The starting design was a nanobody modelled against a DUF2325 domain-containing protein from a Polyangiaceae bacterium. Binding outcomes here are predictions drawn from computed complexes, and neither they nor the structures were measured.

Target: MSKIVQRNNGSFLEAGMRIAVIGGHDRSEVALGAVARESGHELEFHPGHVGGRGANEIRRIVARADLVVVVTDVNSHGAVNVARGEARKHHHRVVYTKRFGTHQLERLLMAG

Starting nanobody: EVQLVESGGGLVQAGGSLRLSCVASGITDDNPGMAWYRQPPGNERDWVATILNDDADYADSVKGRFTVSRDNAKNTLYLQMNSLEPEDTATYYCWDHEEFIWGQGTLVTVSS

This is the structural model for those sequences.
């Protein structure tokens, strides 16, 4: 079963998901990636800058993700809108939260 | 601690309407995102709708029939369900994006 055909309808989080995090502090990327990998997932981080190639980078990351986390407090309005629009186009699951560090990721991965 | 309690479910004939409520108890303040999911009998939990502040996105199967809204003064998320169909039969759950917690669910049964 391909990822395109199936959207996570079983347990809330499947093993082997690709998680996109749009926004938040750059310094969190390595730690977030490590937590995701320890749980059998992959994580892609984008700091939420839309200038230059940023908007297209966000679109690509979101398009290939299984789960999209949009960090609203450390982000640009443009990045939030780009991520929301791209996720809607692909019917991806989206979480909007004020902050997202390793503690929040651990809680998200345990939900469900 | 924060808890979510859904209410408003029940038995309704096809074509009817119901309004679900999800009340957050405990300490809540500005919460940018929340969602409704549903679990049909014997099936997996499916996404229904997500709200970011005042902006809502809907699953294709419910667009035009369901409306999500919230009243921050009452810490309450609503799901207005119109033109209900038997396929809408499910336990409906609200999900908080800040604490990543689920409510206990409220059962909606739509008879033909």
């Amino acid at each position: 079963m391909s990822k395109i055909v199936q959207r996570n309808n079983g347990s809330f989080l499947e093993a082997g998901m690709r998680i996109a995090v749009i926004g938040g502090h750059d310094r969190s990327e390595v730690a977030l990636g490590a937590v995701a990998r320890e749980s059998g997932h992959e994580l892609e981080f984008h700091p939420g800058h839309v200038g230059g190639r940023g908007a297209n980078e966000i679109r690509r990351i979101v398009a290939r993700a299984d789960l999209v986390v949009v960090v609203t407090d450390v982000n640009s309005h443009g990045a939030v809108n780009v991520a929301r629009g791209e996720a809607r186009k692909h019917h991806h699951r989206v979480v909007y939260t004020k902050r997202f560090g390793t503690h929040q990721l651990e809680r998200l991965l345990m939900a469900g | 601690e924060v808890q979510l309690v859904e209410s408003g479910g029940g038995l309704v004939q096809a074509g009817g309407s119901l309004r679900l409520s999800c009340v957050a108890s405990g300490i809540t303040d500005d919460n940018p995102g929340m969602a409704w999911y549903r679990q049909p009998p014997g099936n997996e939990r499916d996404w229904v709708a997500t709200i970011l502040n005042d902006d809502a996105d809907y699953a294709d199967s419910v667009k035009g029939r369901f409306t999500v809204s919230r009243d921050n003064a009452k810490n309450t998320l609503y799901l207005q369900m119109n033109s209900l169909e038997p396929e809408d039969t499910a336990t409906y759950y609200c999900w908080d994006h800040e604490e990543f917690i689920w409510g206990q669910g409220t059962l909606v049964t739509v008879s033909s």

Residues are numbered sequentially along each chain, with no antibody scheme. The nanobody lay across a target strand containing Val95, Tyr96 and Thr97. Its CDR3 followed that strand through His97 and Glu98, while Trp95, Glu99 and Phe100 reached the target helix bearing Gln104, Arg107 and Leu108. CDR1 met the loop at target Lys98. CDR2 rested against target Tyr96 and extended to Arg84 and Arg88 on another helix, and framework residues Tyr37 and Trp102 touched target Phe12. This design served as the first lead.

## Variant 1: Glu98Lys

Glu98Lys in CDR3 was predicted to bind far worse than the starting design. The glutamate had hydrogen-bonded to target Thr97 and the backbone of Lys98, and the variant could not be placed reliably. Lysine probably failed by removing a hydrogen-bond acceptor and bringing positive charge toward target Lys98 and Arg99.

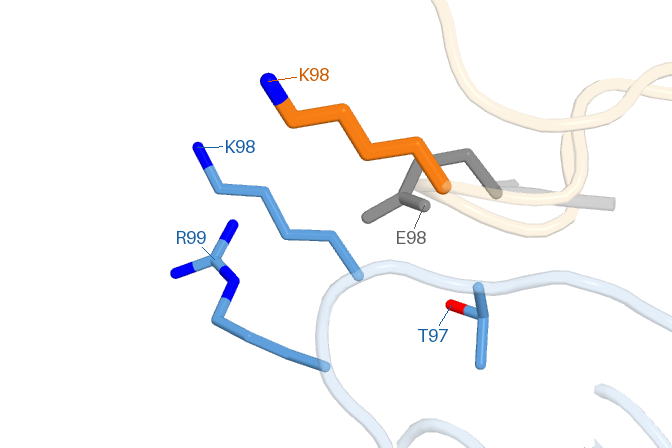
Glu98Lys beside target Thr97, Lys98 and Arg99, with the old side chain gray, the new one orange and target residues blue. Dashes in these pictures mark polar contacts in a single prediction; only those that persist from model to model count as bonds in the text.

## Variant 2: His97Leu

Predicted binding fell sharply with His97Leu, also in CDR3. The histidine had lain against target Val95 and Tyr96 and hydrogen-bonded to the Tyr96 backbone. Leucine's side chain cannot make that bond, which may be why no dependable complex emerged.

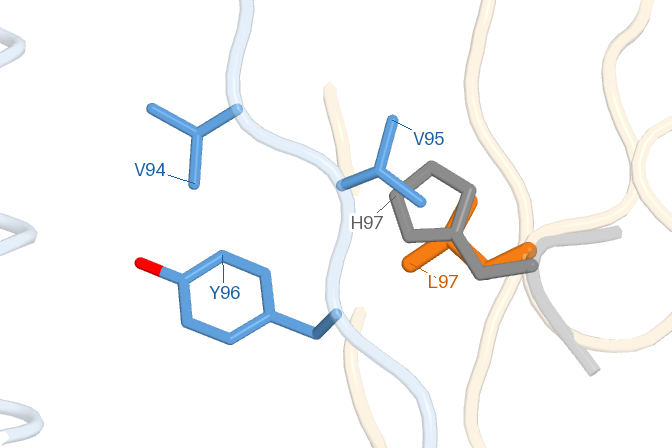
His97Leu with target Val94, Val95 and Tyr96.

## Variant 3: His97Phe

His97Phe was expected to bind much worse, and its position on the target was uncertain. Phenylalanine keeps a flat ring but is larger and lacks histidine's nitrogens, so a ring alone seemed insufficient beside the target strand.

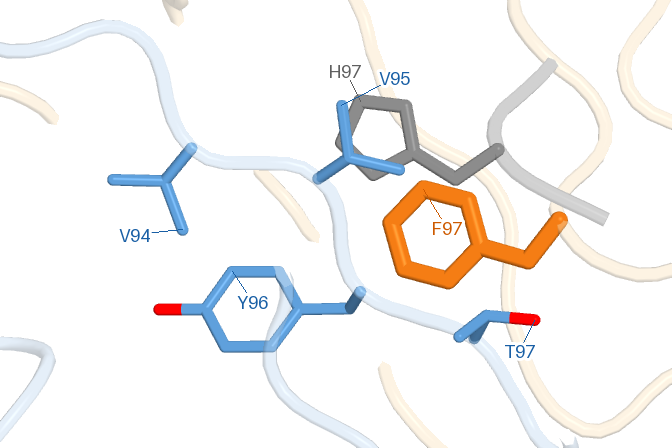
His97Phe with the target strand from Val94 to Thr97.

## Variant 4: Asp55Gly/His97Asn/Glu99Asn/Phe100Leu

The combination Asp55Gly/His97Asn/Glu99Asn/Phe100Leu was predicted to bind far worse. It removed the CDR2 side chain touching target Arg84 and, in CDR3, the histidine, the charge paired with target Arg107 and the ring against Leu108. The model gave no trustworthy arrangement, and no single replacement could be blamed.

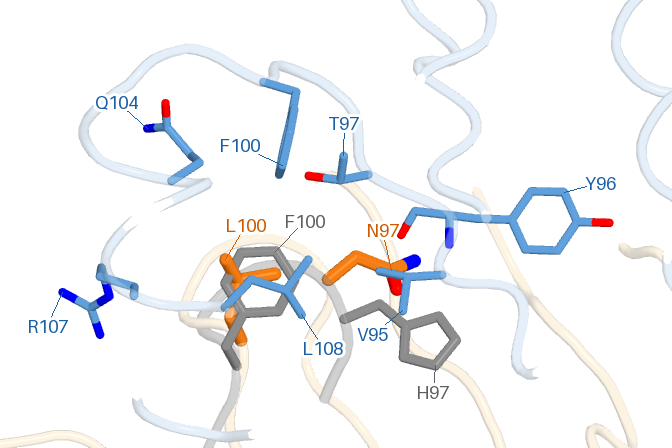
Phe100Leu and His97Asn among target Val95, Tyr96, Gln104, Arg107 and Leu108.

## Variant 5: Thr50Val/Trp95Val/Glu99Tyr/Phe100Gln

With Thr50Val/Trp95Val/Glu99Tyr/Phe100Gln, predicted binding was worse. In CDR2, Val50 still touched target Tyr96. In CDR3, however, the small Val95 lost tryptophan's contacts with target Val95 and Leu108, Tyr99 gave up the Arg107 salt bridge, and Gln100 reached only Arg107.

Binder His97 also let go of target Tyr96, and Asp57 lost its salt bridge to Arg84. A new contact between binder Asp60 and target His91 apparently could not offset these combined losses.

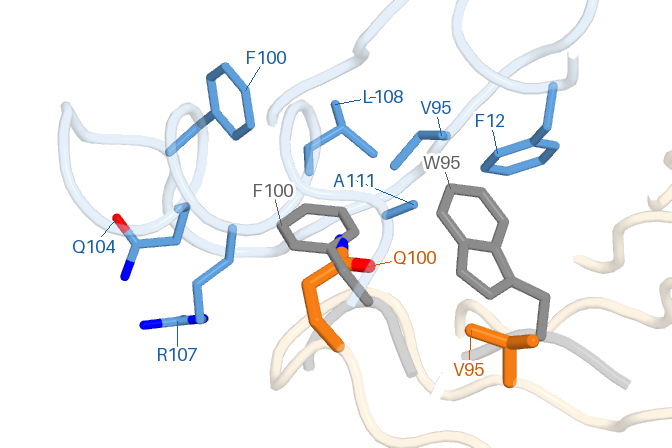
Phe100Gln and Trp95Val near target Val95, Arg107, Leu108 and Ala111.

## Variant 6: Thr50Ile

Thr50Ile in CDR2 was predicted to bind worse. Like threonine, isoleucine leaned on target Tyr96. Binder Tyr37 gained a hydrogen bond to the target Val94 backbone, while Asp55 left Arg84 and the His97 backbone lost its bond to Thr97. Extra bulk or the missing hydroxyl may have unsettled the fit, but the contacts gave no clear cause.

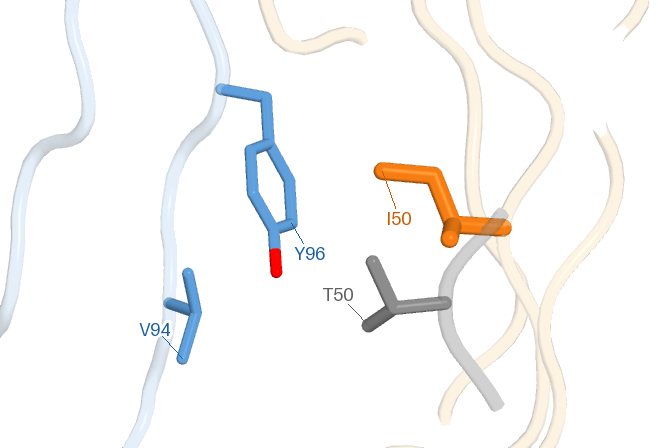
Thr50Ile next to target Val94 and Tyr96.

## Variant 7: Pro32Trp/Thr50Ile/Glu99Gln/Phe100Leu

A large drop in predicted binding followed Pro32Trp/Thr50Ile/Glu99Gln/Phe100Leu, and the complex was poorly defined. CDR1's compact proline, which had sat against target Thr97 and Lys98, became a bulky ring, and binder position 99 lost the charge that paired with Arg107. Either could have added to the cost already seen for Thr50Ile, but their effects and that of Leu100 were inseparable.

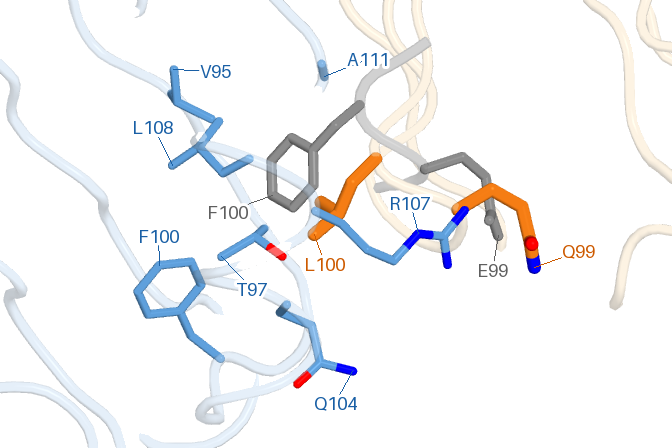
Phe100Leu and Glu99Gln near target Gln104, Arg107 and Leu108.

## Variant 8: Glu98Trp

Glu98Trp was predicted to bind much worse, with no reliable placement on the target. Tryptophan is bulky and has no side-chain oxygen to accept hydrogen bonds from target Thr97 and the Lys98 backbone. Its failure without any positive charge suggested that shape or hydrogen bonding mattered here.

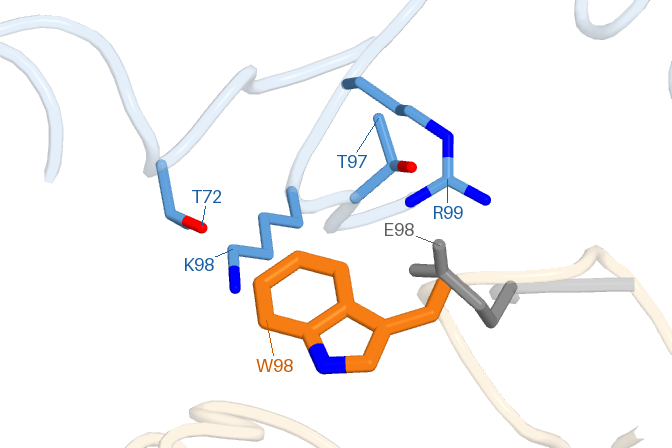
Glu98Trp with target Thr72, Thr97, Lys98 and Arg99.

## Variant 9: His97Gly

The prediction for His97Gly was worse binding. Glycine kept the backbone hydrogen bond to target Thr97, and binder Phe100 gained contact with that threonine, but histidine's interactions with Val95 and Tyr96 vanished. The penalty was milder than with leucine or phenylalanine, as though an empty space was easier to tolerate than an ill-fitting side chain.

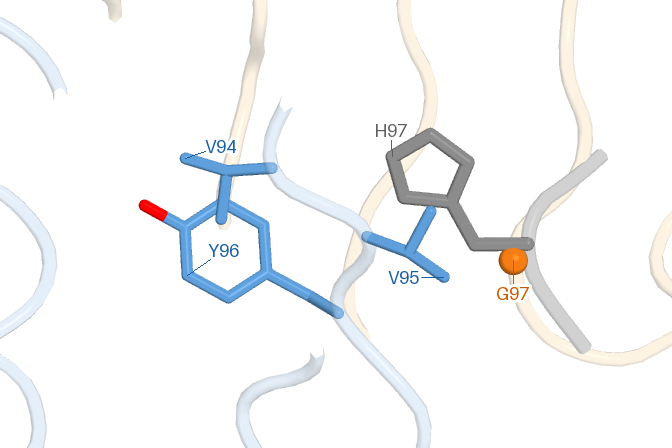
His97Gly opposite target Val94, Val95 and Tyr96.

## Variant 10: Leu52Glu/Asp57Gly/Glu98Gln/Phe100Asn

Leu52Glu/Asp57Gly/Glu98Gln/Phe100Asn was expected to bind far worse. CDR2 lost its hydrophobic partner for target Tyr96 and its salt bridges to Arg84 and Arg88. In CDR3, position 98 became neutral, and a small polar group replaced the ring against target Val95 and Leu108. No convincing complex formed, and the individual costs remained unknown.

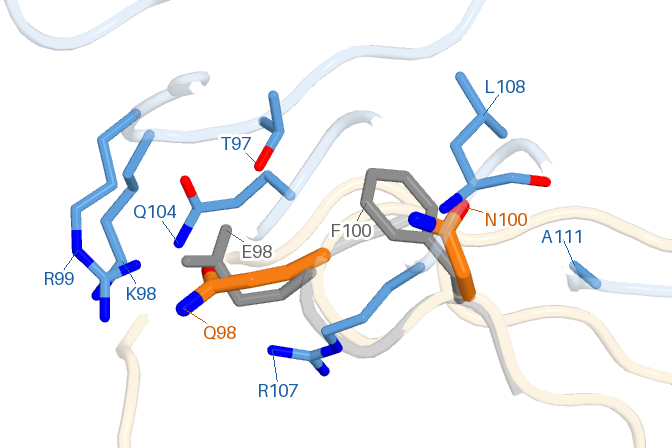
Phe100Asn and Glu98Gln, with the variant overlaid on the earlier design's pose, near target Thr97, Lys98, Arg107 and Leu108.

## Variant 11: Gly33Ala

Gly33Ala in CDR1 was predicted to bind better and became the current lead. Glycine had only grazed target Tyr96, whereas alanine's methyl group settled against it, probably filling a small gap. Binder Asp57 gained close contact with target Arg88, and Trp95 traded target Val95 for Ala111. The His97 backbone bond to target Thr97 disappeared, so that bond seemed dispensable.

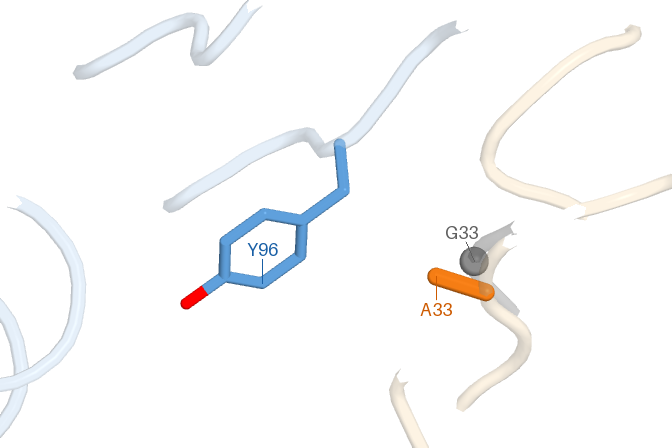
Gly33Ala beside target Tyr96.

## Variant 12: His97Arg

Added to the Ala33 lead, His97Arg was predicted to bind far worse. Histidine had still held target Val95 and Tyr96, but the variant found no well-defined position. Arginine can donate hydrogen bonds, yet its length and charge probably suited neither the space nor the basic surroundings.

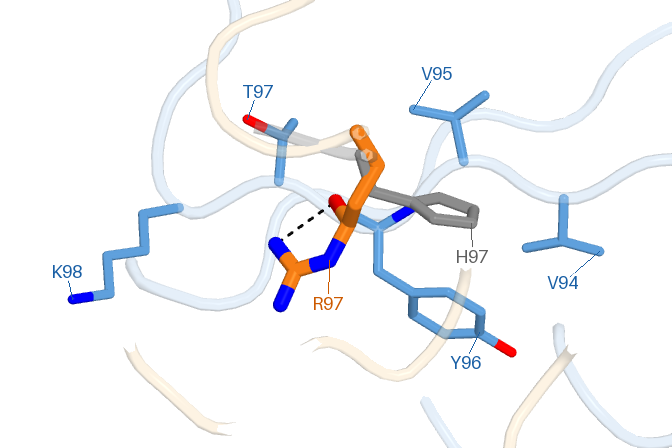
His97Arg along the target segment from Val94 to Lys98.

## Variant 13: His97Tyr

Modelled binding was also much worse with His97Tyr, and the docking was uncertain. Tyrosine offers a ring and a hydrogen-bond donor, but its hydroxyl lies farther out than histidine's nitrogens, presumably in the wrong place for the target Tyr96 backbone.

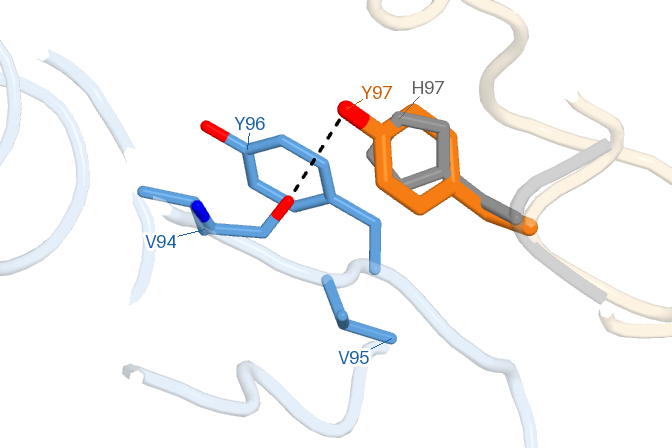
His97Tyr facing target Val94, Val95 and Tyr96.

## Variant 14: Leu52Gln

Leu52Gln in CDR2 was predicted to bind far worse than the current lead. Leucine had rested against target Tyr96, and with glutamine the complex could not be modelled with confidence. That aromatic surface appeared to need a nonpolar partner here, consistent with the earlier combination containing Leu52Glu.

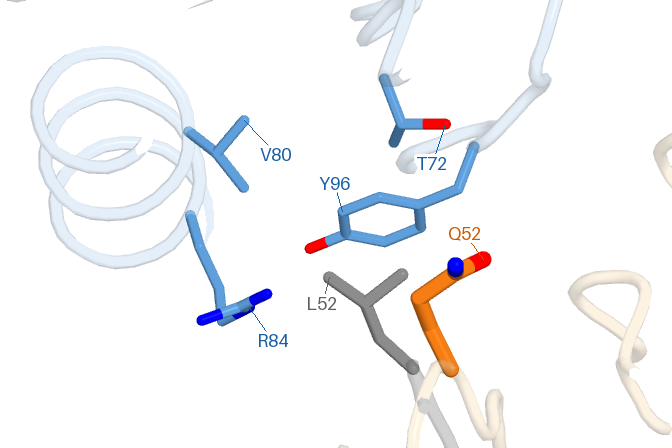
Leu52Gln among target Thr72, Val80, Arg84 and Tyr96.

## Variant 15: Phe100Leu

On its own, Phe100Leu improved predicted binding and was carried forward alongside Ala33. The CDR3 phenylalanine had touched target Val95, Thr97, Phe100, Gln104, Arg107 and Leu108, while leucine kept just Gln104 and Leu108. However, binder Trp102 now met target Ala111 and hydrogen-bonded to its backbone, and Leu52 reached Arg84.

A smaller hydrophobic side chain may have let the surrounding surfaces close together. The earlier combinations containing Leu100 had therefore probably suffered from their other replacements.

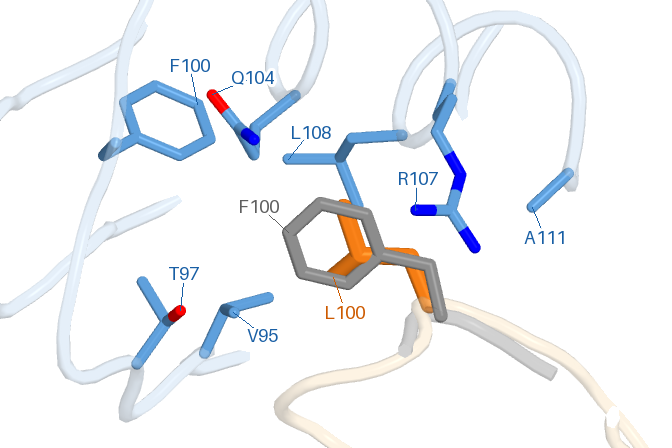
Phe100Leu amid target Val95, Thr97, Phe100, Gln104, Arg107, Leu108 and Ala111.

## Variant 16: Asp57Trp

Asp57Trp in CDR2 was predicted to bind worse than the Ala33/Leu100 lead. Tryptophan spread over target Arg84, Arg88 and Tyr96, but aspartate's salt bridge to Arg84 was gone, as was a hydrogen bond from the binder Asp55 backbone to that arginine. Charge pairing seemed worth more here than broader contact.

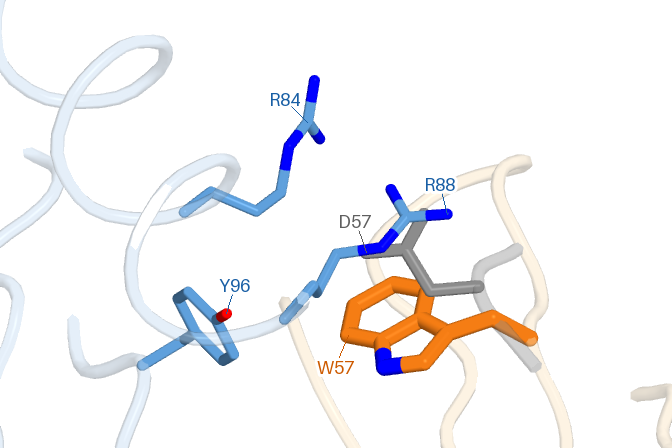
Asp57Trp against target Arg84, Arg88 and Tyr96.

## Variant 17: Asn31Ser/Asp55Asn/Ala56Leu/Glu98Gln

Asn31Ser/Asp55Asn/Ala56Leu/Glu98Gln was expected to bind better, and all four replacements entered the current lead. Neither Ser31 in CDR1 nor Leu56 in CDR2 made a lasting target contact, and Asn55 rested against target Arg84 in place of the earlier backbone hydrogen bond. Gln98 preserved glutamate's bonds to target Thr97 and the Lys98 backbone, so those did not require a negative charge.

Binder Asp29 gained a salt bridge to target Arg99 and Pro32 touched Thr97, while Leu52 left Arg84. A better-seated CDR1 may have helped, but no one replacement could be credited.

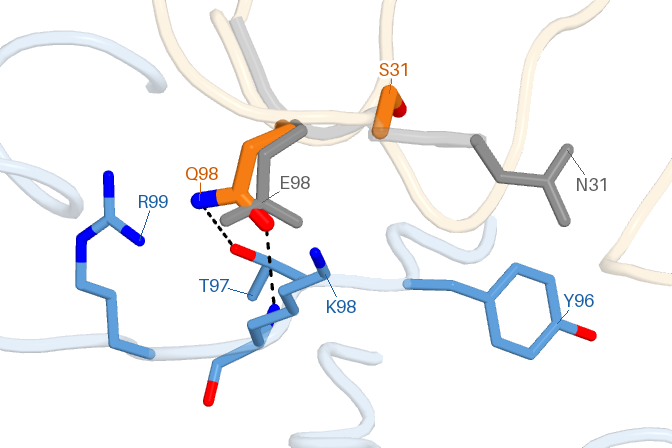
Glu98Gln and Asn31Ser near target Tyr96, Thr97, Lys98 and Arg99.

## Variant 18: His97Phe

In this new background, His97Phe was again predicted to bind far worse. The nanobody shifted, and Phe97 touched target Tyr96 and bonded to it backbone to backbone, but no longer met Val95. Binder Pro32 gained target Thr72 and Tyr96, and Leu100 gained Phe12. Meanwhile, binder Trp95 lost Leu108 and Ala111, and Asp60 lost a salt bridge to Arg88. The larger ring apparently fitted only at the expense of contacts with both helices.

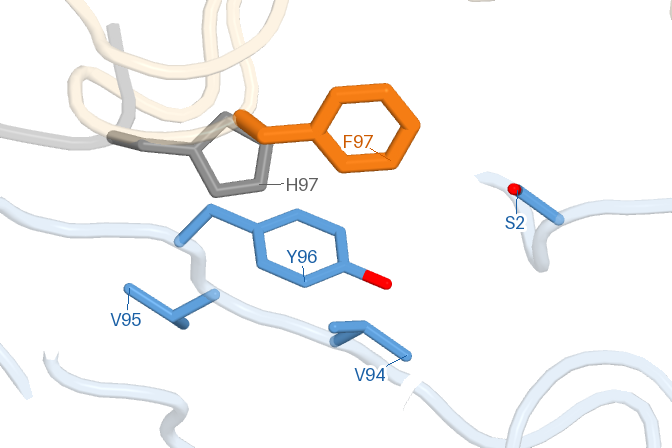
His97Phe with target Ser2, Val94, Val95 and Tyr96.

## The final design and what the target wants

The best design was variant 17, which carried Asn31Ser/Gly33Ala/Asp55Asn/Ala56Leu/Glu98Gln/Phe100Leu. It was predicted to bind far better than the start, with a confidently modelled interface.

Final nanobody: EVQLVESGGGLVQAGGSLRLSCVASGITDDSPAMAWYRQPPGNERDWVATILNDNLDYADSVKGRFTVSRDNAKNTLYLQMNSLEPEDTATYYCWDHQELIWGQGTLVTVSS

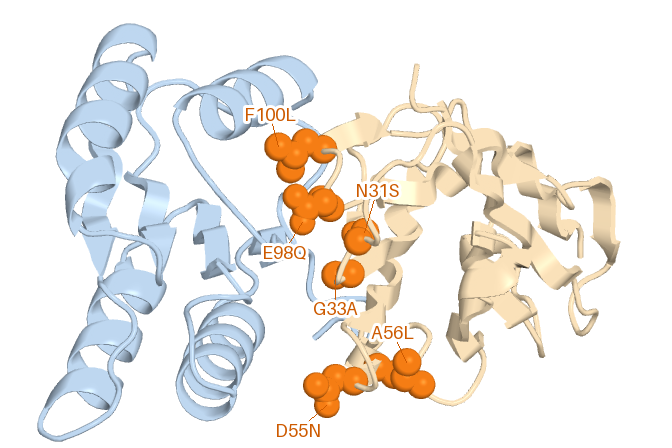
The whole final complex, with the target pale blue, the binder pale orange and side chains that differ from the start as orange spheres.

The predictions favored a close fit along target Val95, Tyr96 and Thr97. Binder position 97 needed histidine, which combined a compact ring with a hydrogen bond to the Tyr96 backbone and outperformed every alternative tried. Position 98 suited glutamate or glutamine, able to bond to target Thr97 and the Lys98 backbone. Around target Tyr96, the preferred binder residues were a small alanine at 33, a nonpolar leucine at 52 and threonine at 50.

Against the target helix bearing Leu108 and Ala111, the models favored leucine over phenylalanine at binder position 100, flanked by Trp95 and Trp102. Acidic binder residues met the basic rim: Asp29 with target Lys98 and Arg99, Asp57 with Arg84, Asp60 with Arg88, and Glu99 with Arg107. Of these, only Asp57 was tested alone.

The changes to avoid, by these predictions, were replacing His97, putting lysine or tryptophan at 98, making 52 polar, placing isoleucine at 50, and trading the charge at 57 for aromatic bulk.